Student: The target is HicA, the toxin of a toxin-antitoxin pair from Clostridia: MGYTFTWDDIEKICRKLGMKKQGKTAVWKGVGPDGIKRTCVIHAKHKGNIGSGLAQKIATRELGFSSVEEMYNFLKAI

The starting antibody Fv is: VH: EVQLVQSGAEVKKPGASVKVSCKASGYTSTSYFMYWVRQAPGQGLEWIGEIDTDDGITNFNEKFKSRATLTVDTSTSTAYLELSSLRSEDTAVYYCAREEKRTYWGQGTLVTVSS VL: DIQMTQSPSSLSASVGDRVTITCKASQNINYNVAWFQQKPGKAPKGLIRSANKLDSGVPSRFSGSGSGTDFTLTISSLQPEDFATYYCQQVNWDSGTFGQGTKVEIK

Computed backbone of the complex, before any changes:
């Protein structure tokens, strides 16, 4: 796919969104770009690029971007 | 379309508890925050607290933290607010609101606390 | 807790006027503010999310702006049906505090 992400990228996105890591867990909570409260789980043990289907789910369902492209543009603006 | 239908009006005496229900009907999602707001007569909106239906974690306005309990029964799509040790200043309309892709509001439940 | 201070608490305006309502957060909330309209006897109705994103079905005369701590709701040309009370709400991950409200009366 044209947009690729690592789990490090997702963590950067969560930090820029102002999300808070819940203690020592993999869970991050905050308000997505759509103004809705969101929960995102970061699987930092998995190396390499996130699959395109999972990236779509993270962008739209977990974080609340309108598209993977919007999430990519958000990342690049960091 | 999601509709939030709340239980009927309640009359309570000081010191009692009340439990207000909020049932989602129609087209619904299981992953959302449900929050509760009240409005005393002639007053503004006051946030009580919220519950994340995914993990059951709650957050409360400090004013209500010791007296309020929020629960969700996902099998019935019903959220509950329980408020204990009622006082006359707890007389208000109580609303549930659900955040997913947009905000949905219940119709409100009048709770009257009088001796 | 994050406090939201609305001003003014009330205003009177004529049909066609531009109305501006402000809301100040006690700390930086980025763009995480929503605006609601409430008419007497009714549940609140959403107008704006994320400071400037108009909810579906809301007339384009409503707009929002601001970031950080200072936010504004604007009605560009007040209509008779806009007589209502308006609330801002901060939407933080662990709270959702409302401002005190602004009552808009038609002069």
């Amino acid at each position: 796919m044209g947009y690729t992400f690592t789990w490090d990228d997702i963590e950067k996105i969560c930090r820029k969104l102002g999300m808070k890591k819940q203690g020592k867990t993999a869970v991050w909570k905050g308000v997505g770009p759509d103004g809705i409260k969101r929960t995102c789980v970061i699987h930092a043990k998995h190396k390499g690029n996130i699959g395109s289907g999972l990236a779509q789910k993270i962008a739209t369902r977990e974080l609340g971007f309108s598209s993977v492209e919007e999430m990519y543009n958000f990342l690049k603006a960091i | 379309e999601v509709q939030l239908v709340q239980s009927g009006a309640e009359v309570k005496k000081p010191g009692a508890s009340v439990k207000v229900s909020c049932k989602a009907s129609g087209y619904t999602s299981t992953s959302y925050f449900m929050y509760w707001v009240r409005q005393a007569p002639g007053q503004g909106l006051e946030w009580i607290g919220e519950i994340d239906t995914d993990d059951g974690i709650t957050n409360f306005n400090e004013k209500f933290k010791s007296r309020a309990t929020l629960t969700v029964d996902t099998s019935t799509s019903t959220a509950y607010l329980e408020l204990s040790s009622l006082r006359s200043e707890d007389t208000a309309v109580y609303y549930c609101a659900r955040e997913e892709k947009r905000t949905y509001w219940g119709q409100g439940t009048l709770v009257t606390v009088s001796s | 807790d994050i406090q939201m201070t609305q001003s003014p608490s009330s205003l009177s305006a004529s049909v066609g006027d531009r109305v501006t309502i402000t809301c100040k957060a006690s700390q930086n909330i980025n763009y995480n503010v929503a605006w609601f309209q409430q008419k007497p006897g009714k549940a609140p109705k959403g107008l704006i999310r994320s400071a400037n994103k108009l909810d579906s079905g809301v007339p384009s005369r409503f707009s929002g702006s601001g970031s950080g701590t200072d936010f504004t709701l604007t009605i560009s040309s007040l209509q008779p049906e806009d007589f209502a009370t308006y609330y801002c709400q901060q939407v933080n991950w662990d709270s959702g505090t409302f401002g005190q409200g602004t009552k808009v009366e038609i002069k």

Where is the site?

Tutor: It centres on target residues Lys29 to Thr39, two strands and the Pro33–Asp34 loop between them, together with Arg15 to Gly18, Glu70 and Phe74. The starting design has no reliable pose on the target. All structures and outcomes here are computed predictions, untested by experiment. HC and LC mark the binder's heavy and light chains, each numbered sequentially rather than by an antibody scheme.

Student: What does HC p.Phe33Glu / LC p.Arg49Leu / LC p.Trp93Asp do?

Tutor: Computed binding goes down. Two aromatic side chains become acids and a framework arginine becomes leucine, but neither design settles into a pose, so contacts cannot explain the difference. The start remains the incumbent, meaning the best design so far, on which each new variant is built.

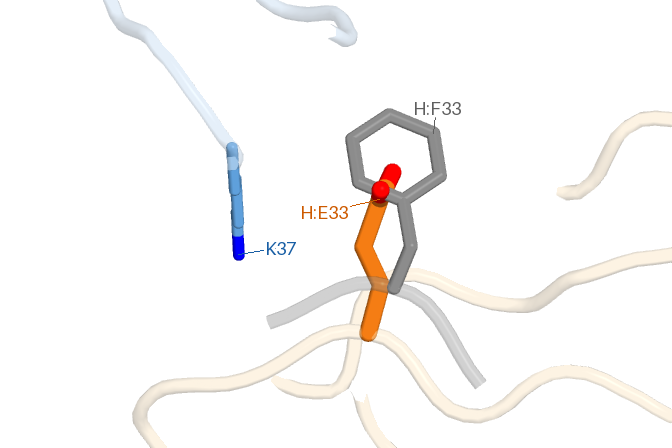
HC p.Phe33Glu near target Lys37, with the old binder laid onto the new pose, the old side chain gray, the new one orange and the target blue. The close-ups each come from a single predicted structure, whose polar contacts are dashed; the text goes by what most predictions agree on, which may be fewer bonds.

Student: And HC p.Phe33Trp / HC p.Asp54Glu / LC p.Asn30Tyr / LC p.Asn32His?

Tutor: Computed binding goes up, and a definite pose appears. HC Trp33, in CDR-H1, lies against target Lys37; a broad ring suits lysine's long hydrocarbon stem. In CDR-L1, LC Tyr30 covers target Leu17 and Gly18, while LC His32 hydrogen-bonds to the backbone of target Leu17 and rests on Val31. HC Glu54 makes no lasting contact. No single mutation can take the credit, and all four carry forward.

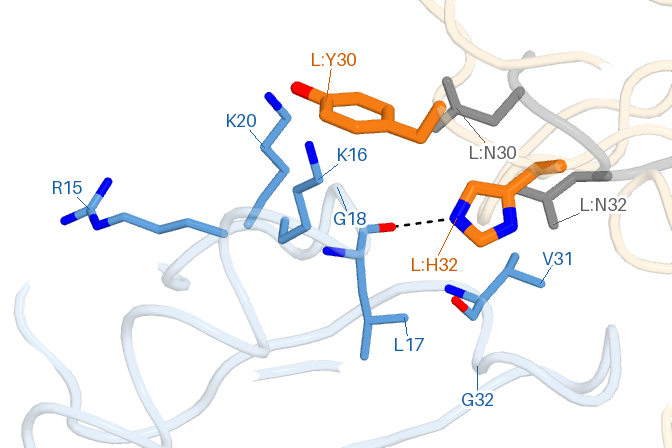
LC p.Asn30Tyr / LC p.Asn32His beside target Leu17, Gly18 and Val31.

Student: How does HC p.Glu50Gly / LC p.Tyr31Asp / LC p.Ser50Leu fare?

Tutor: It takes computed binding down, and the pose becomes uncertain. In the incumbent, HC Glu50 forms a salt bridge with target Lys37, LC Ser50 hydrogen-bonds to the target backbone at Pro33 and Gly35, and LC Tyr31 grazes target Lys16. Glycine has no charge and leucine no hydroxyl, so either loss could matter.

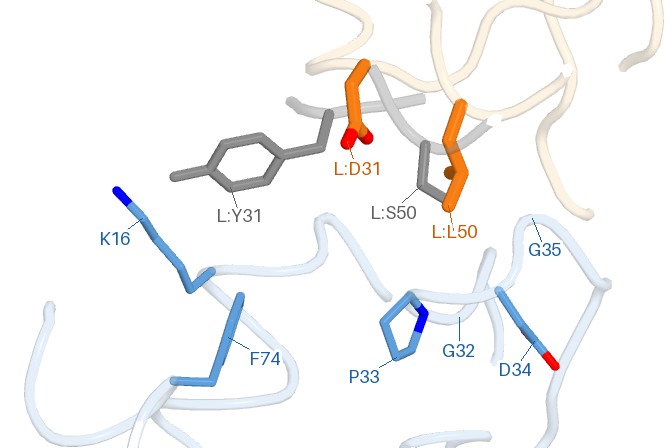
LC p.Ser50Leu / LC p.Tyr31Asp with target Lys16, Pro33, Gly35 and Phe74.

Student: What about HC p.Glu50Asp / HC p.Asn59Asp / LC p.Arg49Ser?

Tutor: Computed binding goes down sharply, leaving no dependable pose. Aspartate keeps the charge of HC Glu50 but may be too short to reach target Lys37, which HC Asn59 only brushes. LC Arg49, although a framework residue, hydrogen-bonds to the backbone of target Asp34, and serine probably cannot span that distance. These effects cannot be separated here.

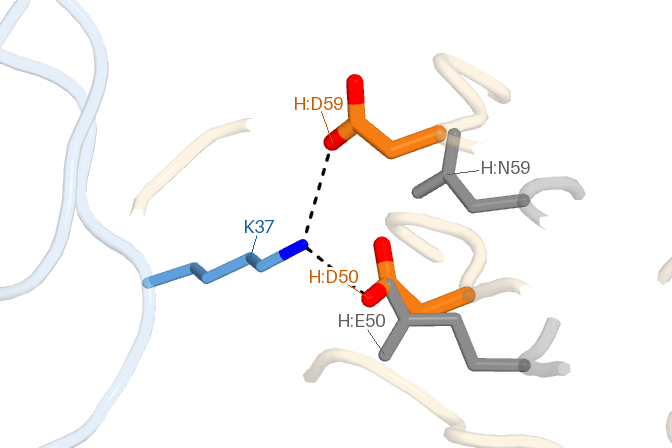
HC p.Glu50Asp / HC p.Asn59Asp around target Lys37.

Student: And HC p.Glu50Tyr / LC p.Tyr30Glu / LC p.Arg49Asn?

Tutor: Again computed binding goes far down, with no clear pose. The variant replaces the acid paired with target Lys37, the ring over target Leu17 and Gly18, and the arginine reaching target Asp34. Disturbing those separate footholds together plausibly explains the drop.

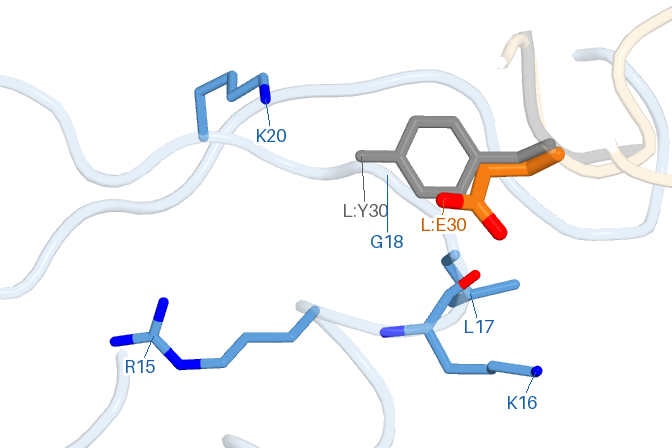
LC p.Tyr30Glu near target Leu17 and Gly18, with the variant laid onto the earlier design's pose.

Student: What happens with LC p.Asn92Tyr alone?

Tutor: That sends computed binding steeply down. LC Asn92, in CDR-L3, only skims target Val31 and Lys37, yet with tyrosine the binder has no trustworthy placement. With so little contact to lose, the likely problem is that the bulky ring does not fit.

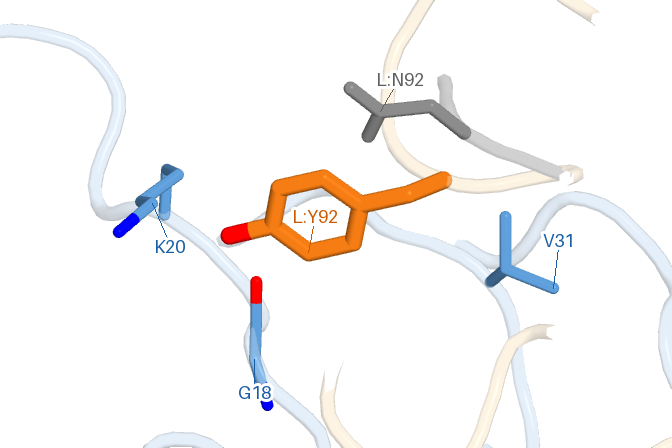
LC p.Asn92Tyr near target Gly18, Lys20 and Val31, with the variant laid onto the earlier design's pose.

Student: And LC p.Tyr30Trp?

Tutor: Computed binding stays about level. Tyrosine lies against target Leu17 and Gly18, tryptophan against Gly18 alone. Another aromatic seems acceptable, but the larger ring brings no evident benefit, and the incumbent keeps LC Tyr30.

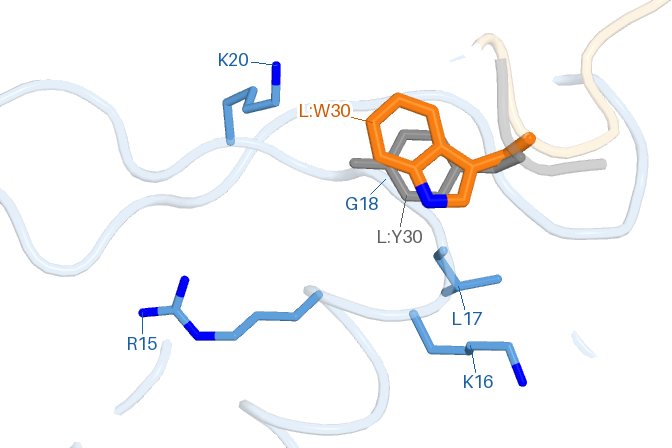
LC p.Tyr30Trp beside target Arg15 to Gly18 and Lys20.

Student: What does LC p.Asn92Ser do?

Tutor: With serine, computed binding goes up. In place of asparagine's glancing contacts, LC Ser92 hydrogen-bonds through its own backbone to target Lys37. A smaller side chain may let the loop settle closer, which would also fit the result with tyrosine. This variant becomes the incumbent.

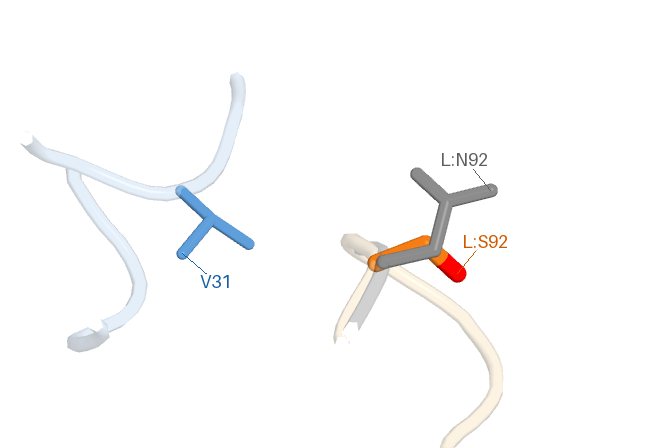
LC p.Asn92Ser next to target Val31.

Student: How about HC p.Asn59Tyr / LC p.Tyr31Trp / LC p.Ser50Thr?

Tutor: Computed binding goes down. HC Tyr59 grazes target Gln22 and Lys29 instead of Lys37. LC Trp31 keeps target Leu17 but trades Pro33 for Phe74, and LC Thr50 leans on target Asp34 without serine's hydrogen bond to the Pro33 backbone. Elsewhere, HC Asp55 gains a salt bridge with target Lys29, but LC Lys53 loses its bonds to target Pro33 and Glu70, and LC Trp93 its backbone bond to target Lys37. The added bulk seems to shift the interface at a net cost.

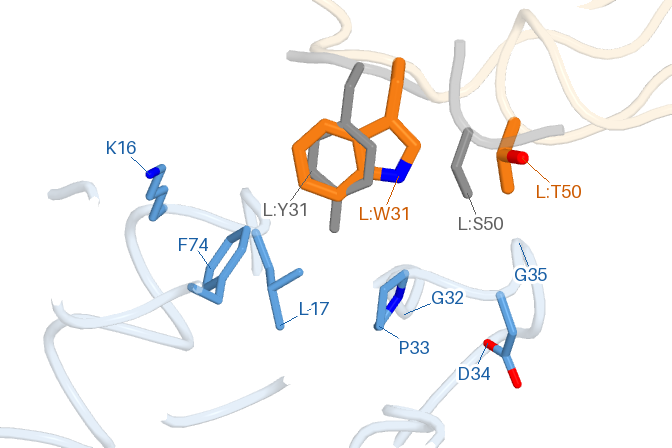
LC p.Tyr31Trp / LC p.Ser50Thr among target Leu17, Pro33, Asp34 and Phe74.

Student: And LC p.Ser50Asn by itself?

Tutor: Computed binding goes down a long way. Serine's hydrogen bond to the backbone of target Pro33 disappears along with any well-defined pose. Asparagine can also donate hydrogen bonds, so size is the likelier trouble. That fits the leucine and threonine variants, though both carry other mutations.

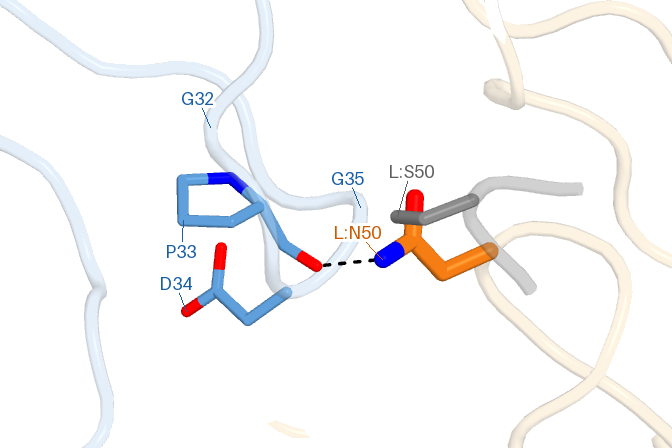
LC p.Ser50Asn beside target Gly32 to Gly35.

Student: What comes of HC p.Tyr32Pro / HC p.Glu99Met / LC p.Asn52Gly?

Tutor: This combination moves computed binding up. HC Glu99, in CDR-H3, brushes target Ile36, and methionine brushes both Gly35 and Ile36. The other two positions make no steady target contact before or after. A nonpolar neighbour may suit isoleucine better than an acid does, and proline and glycine may alter loop shape, but the contacts explain little. All three join the incumbent.

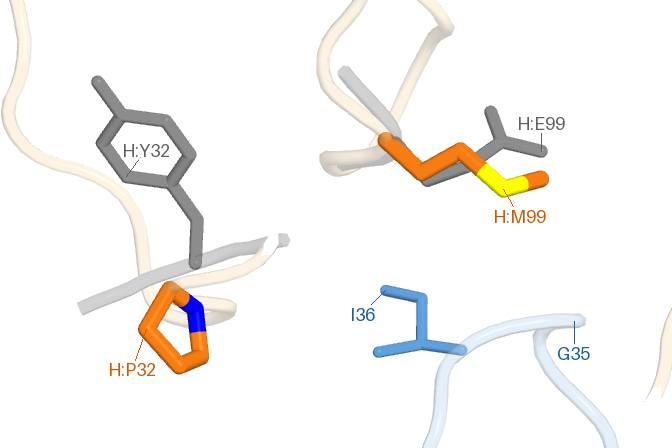
HC p.Glu99Met / HC p.Tyr32Pro with target Gly35 and Ile36.

Student: And HC p.Trp33Gln?

Tutor: Here computed binding goes down. Glutamine still lies against target Lys37, so the partner is unchanged. Presumably tryptophan's wide aromatic face offers the lysine more than a narrow polar side chain can.

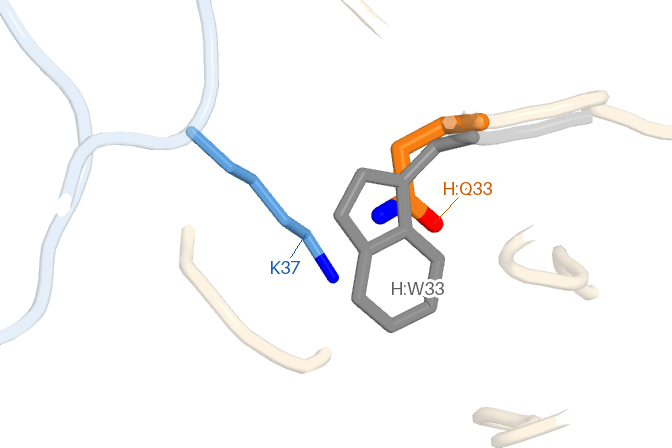
HC p.Trp33Gln against target Lys37.

Student: What about LC p.Arg49Lys?

Tutor: Computed binding goes down markedly. Lysine keeps the charge but rests on target Gly35 instead of hydrogen-bonding to the Asp34 backbone. LC Tyr30 also loses target Leu17, while LC His32 loses its hydrogen bond to target Val31 and LC Val91 its packing there. New contacts, HC Asp55 with target Lys29 and LC Trp93 with target Lys20, do not compensate. Arginine's longer reach and forked tip may help position the light chain.

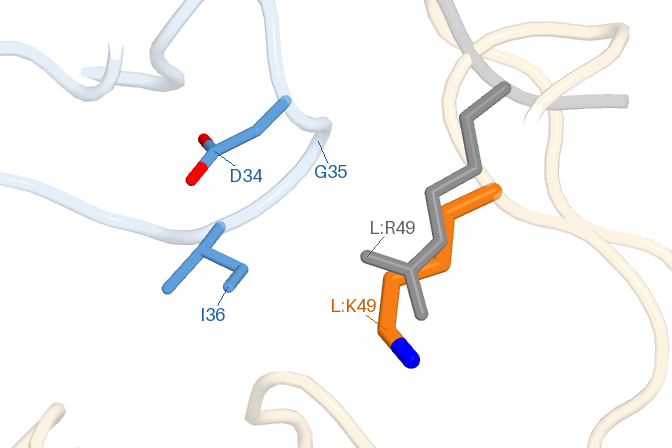
LC p.Arg49Lys near target Asp34, Gly35 and Ile36.

Student: How does LC p.Gly96Trp fare?

Tutor: Computed binding goes up, and the incumbent takes on LC Trp96. Neither glycine nor tryptophan touches the target steadily from this CDR-L3 position, so the contacts offer no explanation. An effect within the antibody is possible, but that is a guess.

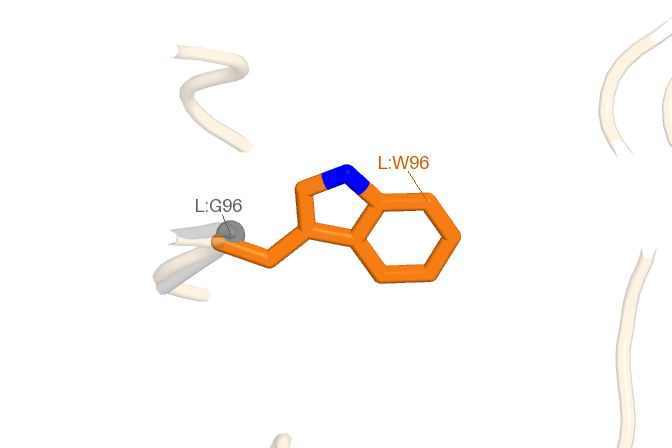
LC p.Gly96Trp, with no target residue close enough to draw.

Student: And HC p.Thr30Ile?

Tutor: It leaves computed binding essentially unchanged. Threonine skims target Ile36, whereas isoleucine sits against it. That is a sensible hydrophobic pairing, but a fuller contact need not improve the whole design. HC Thr30 stays.

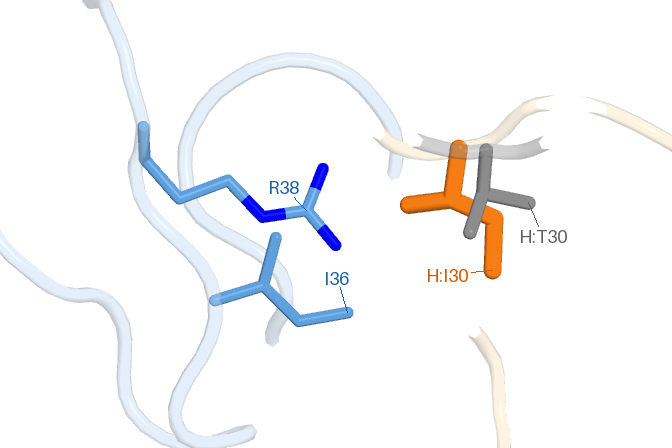
HC p.Thr30Ile beside target Ile36 and Arg38.

Student: What does LC p.Arg49Lys do now that LC Trp96 is present?

Tutor: Computed binding goes down, though less steeply than before. Lysine only grazes target Asp34, where arginine hydrogen-bonds to the backbone. Losing that bond in both backgrounds suggests that positive charge alone is insufficient, and LC Arg49 stays.

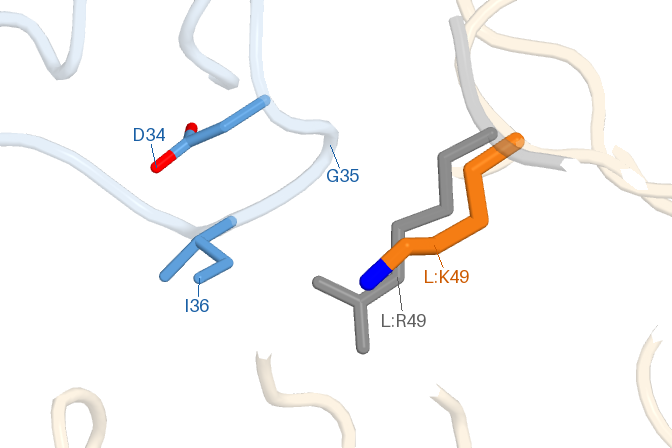
LC p.Arg49Lys with target Asp34 to Ile36.

Student: And HC p.Glu100Asp / HC p.Lys101Tyr / LC p.Tyr30Gln / LC p.Trp93Asp?

Tutor: Together they bring computed binding far down. LC Trp93 lies across target Lys29, Gly30 and Lys37, bonding to that last residue through its own backbone, and LC Tyr30 covers target Leu17 and Gly18. Neither replacement holds a contact. LC Tyr31 also loses target Phe74, and LC His32 its bonds to the target backbone. HC Asp100 still brushes target Ile36, and HC Tyr101 newly grazes target Ile36 and Thr60. HC Ser31 gains a bond to the backbone of target Lys37, while HC Trp33 and HC Asp52 pick up target Lys29. These heavy-chain gains apparently cannot replace the light chain's hold.

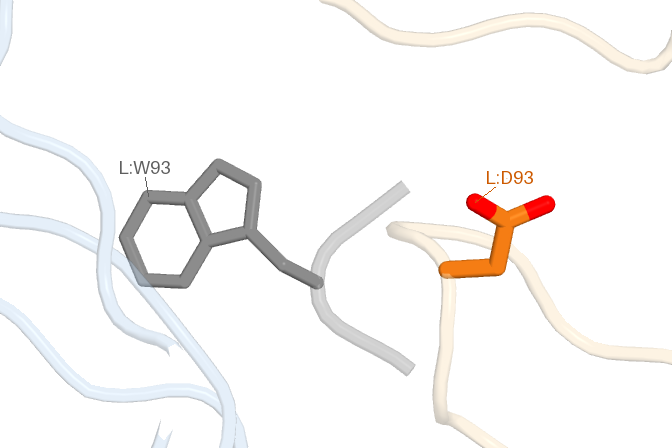
LC p.Trp93Asp, with the old binder laid onto the new pose and no target residue close enough to draw.

Student: Which design is best overall?

Tutor: The incumbent carrying HC p.Tyr32Pro / HC p.Phe33Trp / HC p.Asp54Glu / HC p.Glu99Met / LC p.Asn30Tyr / LC p.Asn32His / LC p.Asn52Gly / LC p.Asn92Ser / LC p.Gly96Trp. Its computed binding is far above the start's, and its interface is confidently predicted.

Its sequence is: VH: EVQLVQSGAEVKKPGASVKVSCKASGYTSTSPWMYWVRQAPGQGLEWIGEIDTEDGITNFNEKFKSRATLTVDTSTSTAYLELSSLRSEDTAVYYCARMEKRTYWGQGTLVTVSS VL: DIQMTQSPSSLSASVGDRVTITCKASQNIYYHVAWFQQKPGKAPKGLIRSAGKLDSGVPSRFSGSGSGTDFTLTISSLQPEDFATYYCQQVSWDSWTFGQGTKVEIK

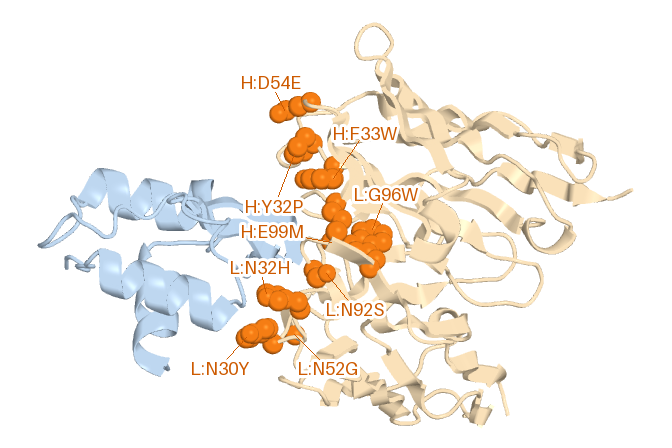
The whole final complex, with the target pale blue, the binder pale orange and side chains that differ from the start as orange spheres.

Student: So what does this target want from a binder?

Tutor: The predictions favor surrounding target Lys37 with aromatic faces and an acid: HC Trp33 and LC Trp93 for packing, and HC Glu50 for a salt bridge.

They also favor hydrogen bonds to the target's backbone. LC Arg49 reaches target Asp34, small LC Ser50 meets target Pro33 and Gly35, and LC His32 links target Leu17 and Val31. LC Lys53 bonds to target Pro33 and pairs its charge with target Glu70. Aromatic and nonpolar side chains fill in around these: LC Tyr30 on target Leu17 and Gly18, LC Tyr31 on target Pro33 and Phe74, and LC Val91 on target Val31.

Single mutations argue against enlarging LC Ser50 or LC Ser92, swapping LC Arg49 for lysine, or trading HC Trp33 for glutamine. Combined mutations argue, less directly, against shortening or neutralizing HC Glu50 and against putting acids in place of the contacting aromatics, however rich in lysine the site is.